Side-chain swaps in a minibinder for a single-stranded DNA-binding protein

The target is the single-stranded DNA-binding protein from Mobiluncus mulieris.

Target sequence: MSKASFDVGITGNLTADPKFSEVKNGCRCYFRIAANDSYRDENGEWQTVRTAFYPCVAWGWLAKEIRDNYHKGDPVVVTGKLEVYQYLSEAAAEEQQIIQIRAEAIGKRIGADVDKE

Starting binder, 72 residues: MKRYLLKVQLEKKDKKTGEYIKMPEKVSEEMEFDESLSPVEIGFRALMRMNEIMDEHDASADIFKFKRLKNN

Predicted structure:
Amino acid sequence: MSKASFDVGITGNLTADPKFSEVKNGCRCYFRIAANDSYRDENGEWQTVRTAFYPCVAWGWLAKEIRDNYHKGDPVVVTGKLEVYQYLSEAAAEEQQIIQIRAEAIGKRIGADVDKE
Amino acid sequence: MKRYLLKVQLEKKDKKTGEYIKMPEKVSEEMEFDESLSPVEIGFRALMRMNEIMDEHDASADIFKFKRLKNN
Repeated sequence: MSKASFDVGITGNLTADPKFSEVKNGCRCYFRIAANDSYRDENGEWQTVRTAFYPCVAWGWLAKEIRDNYHKGDPVVVTGKLEVYQYLSEAAAEEQQIIQIRAEAIGKRIGADVDKE
Repeated sequence: MKRYLLKVQLEKKDKKTGEYIKMPEKVSEEMEFDESLSPVEIGFRALMRMNEIMDEHDASADIFKFKRLKNN
């Protein structure tokens, strides 16, 4: 079935400052999320089990908001759709793939550490 | 069958700085998919495989290459 669509939600931290670009029909912002799988251990200490990295792209006004308000290390929640951009290299007769998340919403994750006190 | 090359960079978080440091290891493997699967479905399965690789190596992971191979 070629109609598959994947809505995704990712909680994590920005790995770097977002990269903003103006393009012909608007603007675009690339960023990458370190999606941490964390838990409290028997001693009450937070442990990061592992981190997956997800490249993301945002367009238009959302791209501008991310440029202006989000920075390396910021804890974020992102929702959007999985995209695979196919690029056919005619010289090599190979199909190259870019797997990324097209962001539809982003927010800062705050207040998560209040209970540590 | 659709054949793909998946390459995953393994990383570890430096507890001192909080930065992710690339490990010298990279995981490279071929994947095969039924011809009926769409590119998005294949991309999703590649992400799932990245998560399995994270568990197998007890490391953080980043897909840095995913390309379709010629059929033989």

Every structure here, and every gain, loss or tie in binding, is a computed estimate rather than a measurement.

Q: Compared with the starting binder, our first baseline, does swapping its valine 40 to methionine and methionine 54 to aspartate improve predicted binding?

A: No, predicted binding declines. In the binder's helix, Val40 rests against the target's Phe6 and Leu82, and Met54 against its Arg50, Thr51 and Ala52. The mutant cannot be placed with confidence, so its contacts are unknown. Burying a charge at position 54 could be costly, but either swap may be responsible.

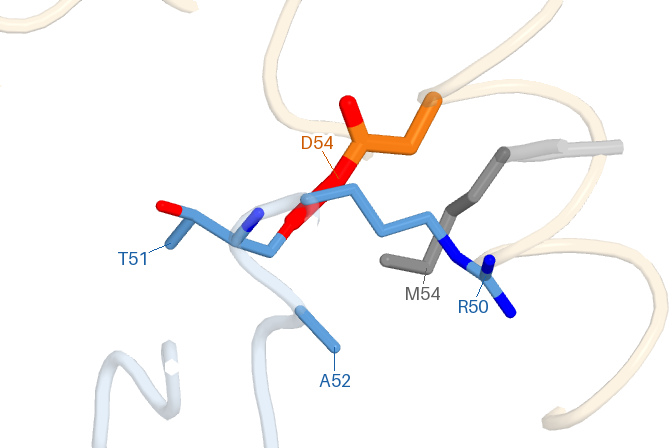
Methionine 54 to aspartate, with the old side chain gray, the new one orange and the target's Arg50, Thr51 and Ala52 blue. These views use one predicted model apiece and draw its polar contacts as dashes; the discussion ignores those that don't recur across predictions.

Q: After swapping leucine 47 to tyrosine, is the binder predicted to hold the target more or less avidly?

A: Far less avidly, it seems. Leu47, also in the helix, nestles among the target's Tyr54, Leu82 and Ile99. No reliable bound arrangement emerges for the mutant. A plausible reading is that this hydrophobic patch has no room for a rigid ring with a polar tip.

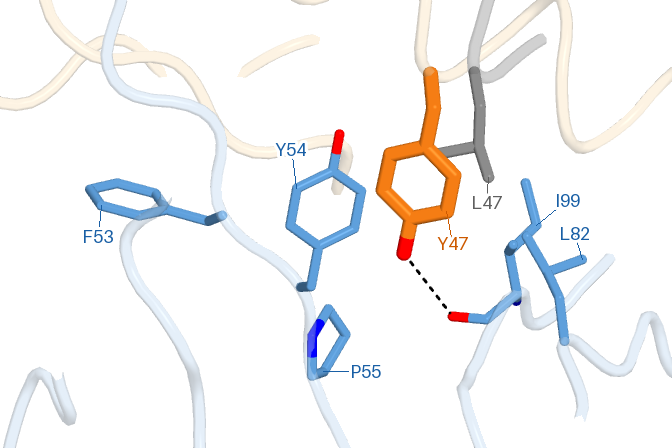
Leucine 47 to tyrosine, with the target's Tyr54, Leu82 and Ile99.

Q: Is aspartate 55 to serine likely to strengthen binding?

A: No, the prediction is roughly neutral. The helix residue Asp55 forms a salt bridge with the target's Arg50, which the short, uncharged serine only grazes. The bridge apparently adds little, as is common for charge pairs that compete with water.

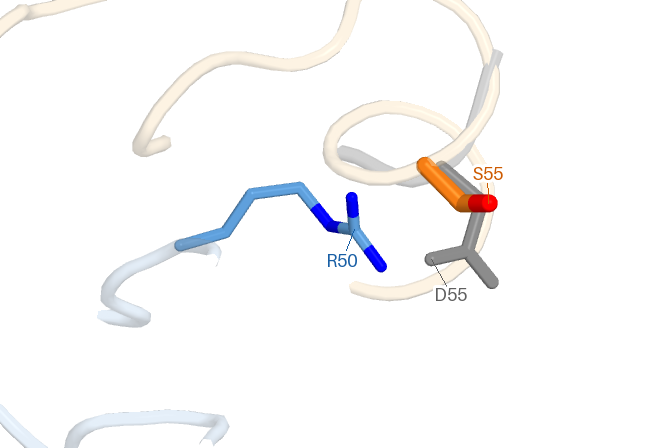
Aspartate 55 to serine, with the target's Arg50.

Q: Does pairing serine 28 to glutamate with methionine 50 to arginine leave predicted binding unchanged?

A: No, predicted binding goes up, and this mutant becomes the baseline. Position 28, on the binder's third strand, has no lasting target contact before or after. In the helix, Met50 lies against the target's Ala52 and Tyr54. Arginine keeps the Ala52 contact and trades Tyr54 for a hydrogen bond to the backbone of the target's Phe53, while the binder's Ala61 loses its own bond to that backbone. Arginine's long stem and polar tip may suit this spot, though the credit belongs to the pair of swaps.

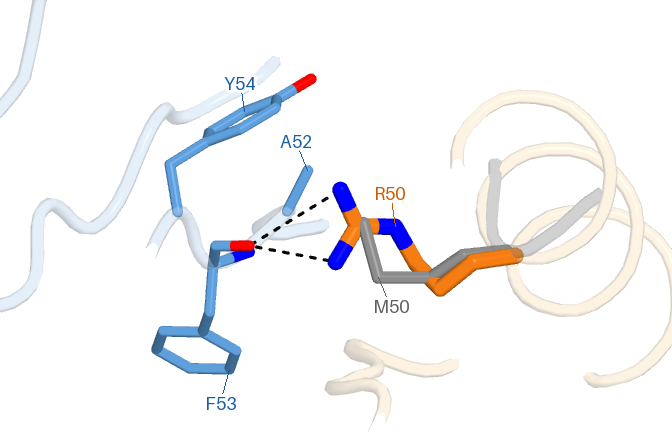
Methionine 50 to arginine, with the target's Ala52, Phe53 and Tyr54.

Q: Against the new baseline, do glutamate 41 to aspartate and isoleucine 63 to methionine improve predicted binding?

A: No, predicted binding falls. In the helix, Glu41 touches the target's Ala4 and Phe6, whereas the shorter aspartate reaches only Phe6. On the fourth strand, Ile63 just brushes the target's Ile99, while methionine settles against it and Pro55. The binder's Ala61 regains its backbone bond, but its Glu11, Tyr20 and Pro39 lose contacts with the target's Phe53, Asn36 and Val84, respectively. These scattered losses may outweigh the gains, and neither swap can be singled out.

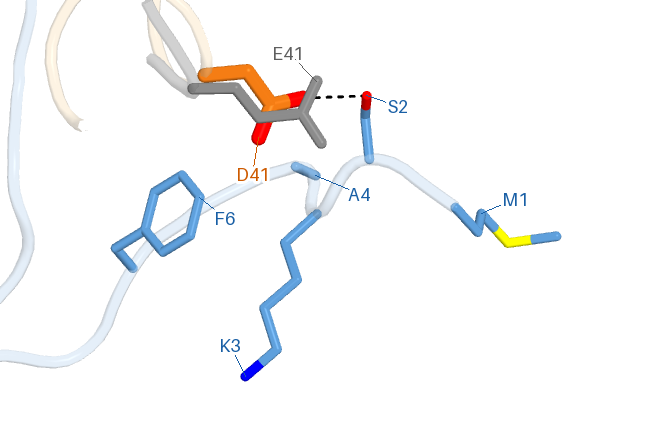
Glutamate 41 to aspartate, with the target's Ala4 and Phe6.

Q: After arginine 50 to histidine, is the binder expected to bind more or less avidly?

A: Apparently neither; predicted binding is about the same. Like arginine, histidine leans on the target's Ala52 and hydrogen bonds to its Phe53 backbone, and it also touches Tyr54. Elsewhere the binder gains some contacts, while its Tyr20 loses a hydrogen bond to the target's Thr51. A polar ring seems able to do arginine's job, but the baseline keeps arginine.

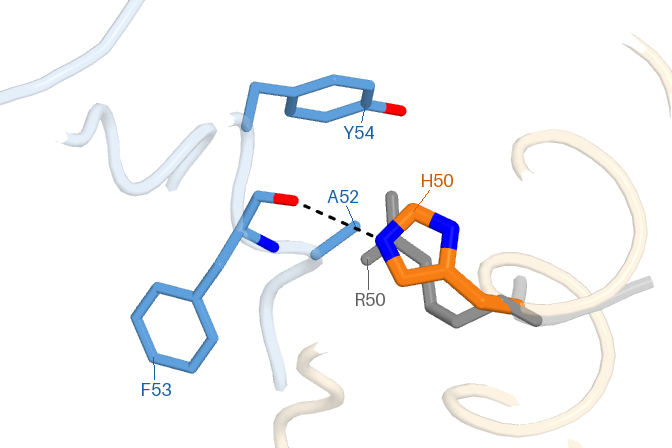
Arginine 50 to histidine, with the target's Ala52, Phe53 and Tyr54.

Q: Is valine 40 to tyrosine likely to strengthen binding?

A: No, it is predicted to weaken binding greatly. Tyrosine keeps valine's contacts with the target's Phe6 and Leu82 and adds Glu83. However, the binder's Phe44 and Leu47 both come away from Leu82, and its Tyr20 loses the hydrogen bond to the target's Asn36. The big ring probably props the helix away from the hydrophobic surface.

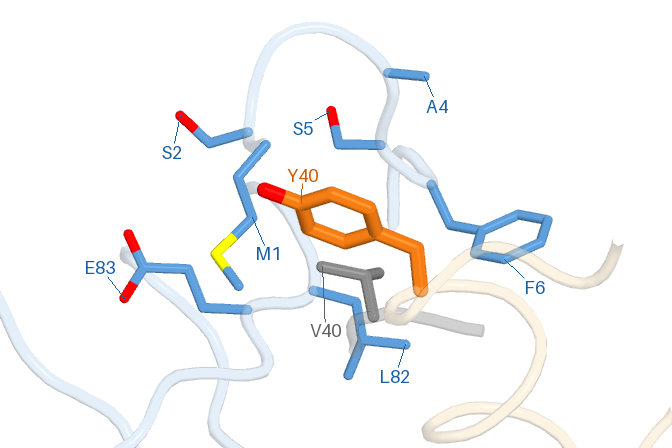
Valine 40 to tyrosine, with the target's Phe6, Leu82 and Glu83.

Q: Does arginine 50 to lysine leave predicted binding unchanged?

A: No, predicted binding goes down. Lysine keeps the positive charge and the hydrogen bond to the target's Phe53 backbone, but no longer rests on Ala52. The binder's Tyr20 also loses its bond to the target's Asn36, though Asn51, Ser60 and Ala61 of the binder gain contacts. Charge alone seems insufficient here, and the flat ends of arginine and histidine may fit better.

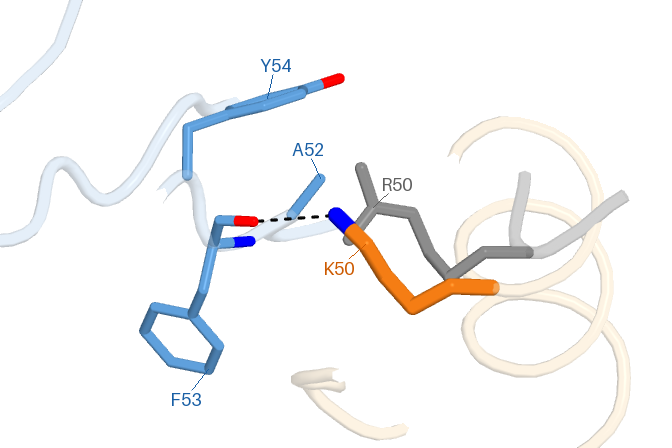
Arginine 50 to lysine, with the target's Ala52, Phe53 and Tyr54.

Q: Compared with the baseline, does arginine 50 to glutamine improve predicted binding?

A: No, predicted binding drops. Glutamine hardly reaches the target's Ala52 and Phe53, giving up both the packing and the hydrogen bond. Arginine and histidine supply the two together, unlike methionine, lysine or glutamine, which suggests that the combination is what matters.

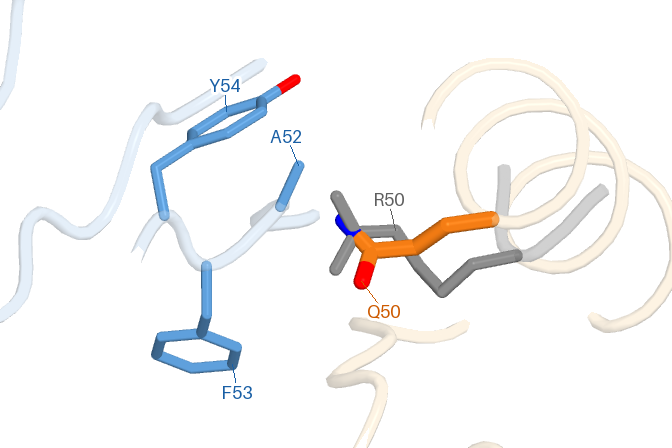
Arginine 50 to glutamine, with the target's Ala52, Phe53 and Tyr54.

Q: After phenylalanine 44 to methionine, is the modelled binding more or less avid?

A: Neither, it seems; the mutant is about level, and the baseline stays. Both side chains extend from the helix onto the target's Phe6 and Leu82. Hydrophobic bulk appears to count for more here than an aromatic ring.

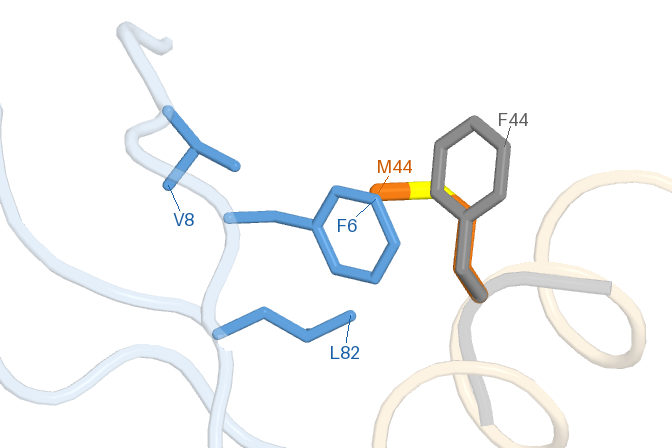
Phenylalanine 44 to methionine, with the target's Phe6 and Leu82.

Q: Is glutamate 11 to methionine likely to strengthen binding?

A: Yes, the prediction improves, and this mutant is the new baseline. Glu11, on the first strand, lies against the target's Phe53, which methionine only skims in this model. The contacts therefore don't explain the gain. Removing a charge beside a hydrophobic ring might help, but that is a guess.

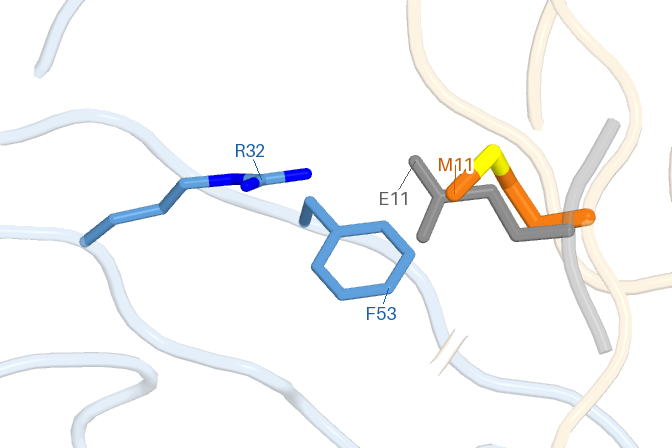
Glutamate 11 to methionine, with the target's Arg32 and Phe53.

Q: Do asparagine 51 to lysine and serine 60 to isoleucine together leave predicted binding unchanged?

A: No, predicted binding goes down. In the helix, Asn51 has only glancing contact with the target's Ala52 and Tyr54, whereas lysine forms a salt bridge with its Asp37. On the fourth strand, Ser60 touches the target's Thr51 and hydrogen bonds to its backbone. Isoleucine sits against Thr51 and Phe53 but has no hydroxyl for that bond. The binder's Tyr20, Leu47 and Arg50 also lose contacts, so one or both swaps may disturb the wider fit.

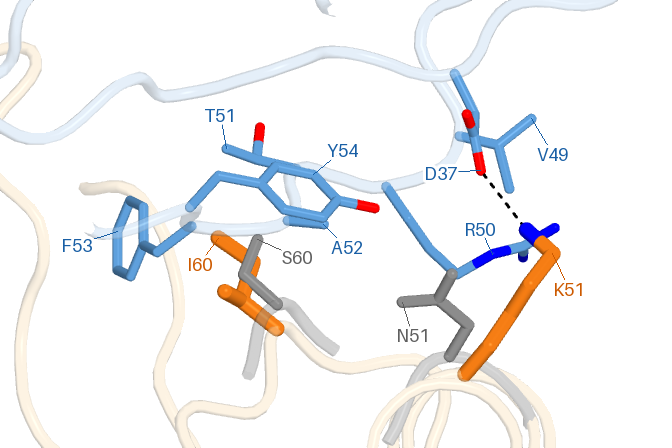
Serine 60 to isoleucine and asparagine 51 to lysine, with the target's Asp37, Thr51 and Phe53.

Q: Relative to the baseline, does lysine 65 to glutamate improve predicted binding?

A: Yes, predicted binding improves, and the swap joins the baseline. Lys65, on the fourth strand, forms a salt bridge with the target's Glu94. Glutamate instead lies along the target's Gln96 and hydrogen bonds to it. That close polar fit may be worth more than the bridge, perhaps because the binder's Lys67 can already pair with Glu94.

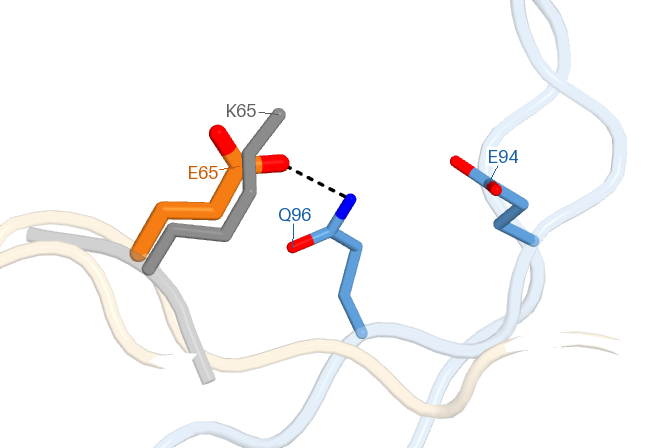
Lysine 65 to glutamate, with the target's Glu94 and Gln96.

Q: After alanine 61 to proline, is the binder predicted to bind more or less avidly?

A: Apparently neither, so the baseline keeps alanine. Ala61, on the fourth strand, makes a backbone-to-backbone hydrogen bond with the target's Thr51. Proline, which lacks a backbone NH, loses that bond and only brushes Thr51 and Phe53. The binder's Met54 loses some packing and its Glu65 nears the like-charged target Glu94. A new hydrogen bond from the binder's Arg50 to the target's Tyr54 may partly compensate.

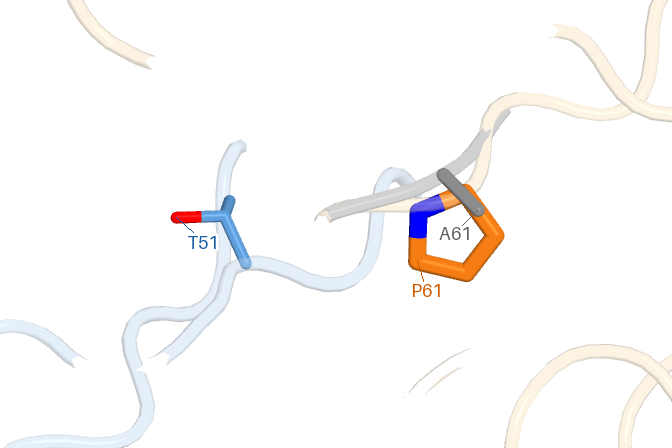
Alanine 61 to proline, with the target's Thr51.

Q: Is phenylalanine 44 to alanine, combined with arginine 68 to leucine, likely to strengthen binding?

A: No, the pair is predicted to weaken it. Alanine still touches the target's Phe6 but falls short of Leu82. On the fourth strand, leucine preserves Arg68's backbone hydrogen bond with the target's Glu95 and adds packing there. A gap at position 44 is a plausible cause, but losing a positive charge near Glu95 could matter too.

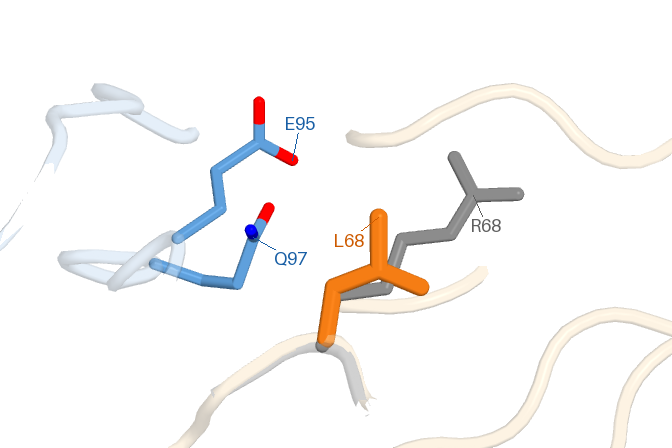
Arginine 68 to leucine, with the target's Glu95 and Gln97.

Q: Does arginine 68 to asparagine leave predicted binding unchanged?

A: No, predicted binding goes down. Asparagine touches the target's Glu95 and hydrogen bonds to it, but the backbone-to-backbone bond is gone. The strand pairing may be loosened, and as with leucine, the positive charge beside this acidic stretch is missing.

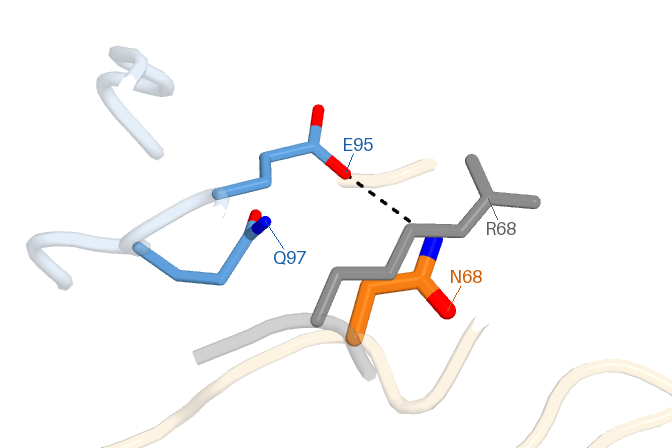
Arginine 68 to asparagine, with the target's Glu95 and Gln97.

Q: Compared with the baseline, does arginine 68 to tryptophan improve predicted binding?

A: No, predicted binding declines. The backbone bond with the target's Glu95 gives way to one with Gln97. The binder's Tyr4 leaves the target's Gln97, and its Pro39 leaves Val84 and Gln86. The gains, including a salt bridge from the binder's Lys70 to Glu95, apparently fail to compensate. The bulky ring may shift this end of the interface, though loss of charge is what all the replacements at 68 share.

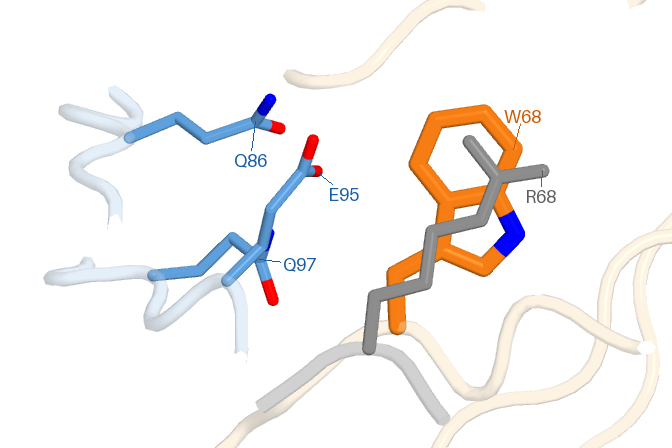
Arginine 68 to tryptophan, with the target's Gln86, Glu95 and Gln97.

The best design carries glutamate 11 to methionine, serine 28 to glutamate, methionine 50 to arginine and lysine 65 to glutamate. Its predicted binding is far better than the starting binder's, and its interface is modelled with confidence.

Final binder: MKRYLLKVQLMKKDKKTGEYIKMPEKVEEEMEFDESLSPVEIGFRALMRRNEIMDEHDASADIFEFKRLKNN

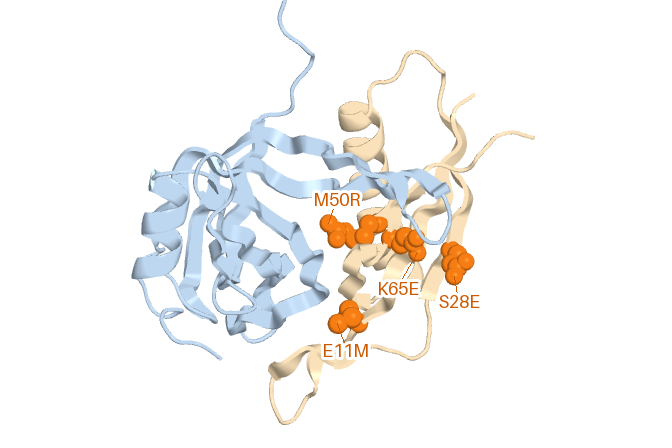
The final complex, with the target pale blue, the binder pale orange and the side chains that differ from the start as orange spheres.

So what does this target want? The predictions favor a helix that fits snugly on its hydrophobic patch of Phe6, Leu82 and Ile99, with a compact valine at binder position 40, phenylalanine or methionine at 44 and leucine at 47. Further along, they favor arginine or histidine at 50, able to rest on the target's Ala52 while bonding to its Phe53 backbone. The binder's Met11, Tyr20, Met54 and Ser60 surround the same target strand, and methionine is preferred to glutamate at 11.

On the fourth strand, the models favor glutamate at 65, facing the target's Gln96, and arginine at 68, with the backbones of binder residues 66 and 68 paired to the target's Gln97 and Glu95. The salt bridge from binder position 55 and the backbone bond from 61 look dispensable. The predictions argue against tyrosine at 40 or 47, lysine or glutamine at 50, asparagine or tryptophan at 68 and, less certainly, a tiny side chain at 44.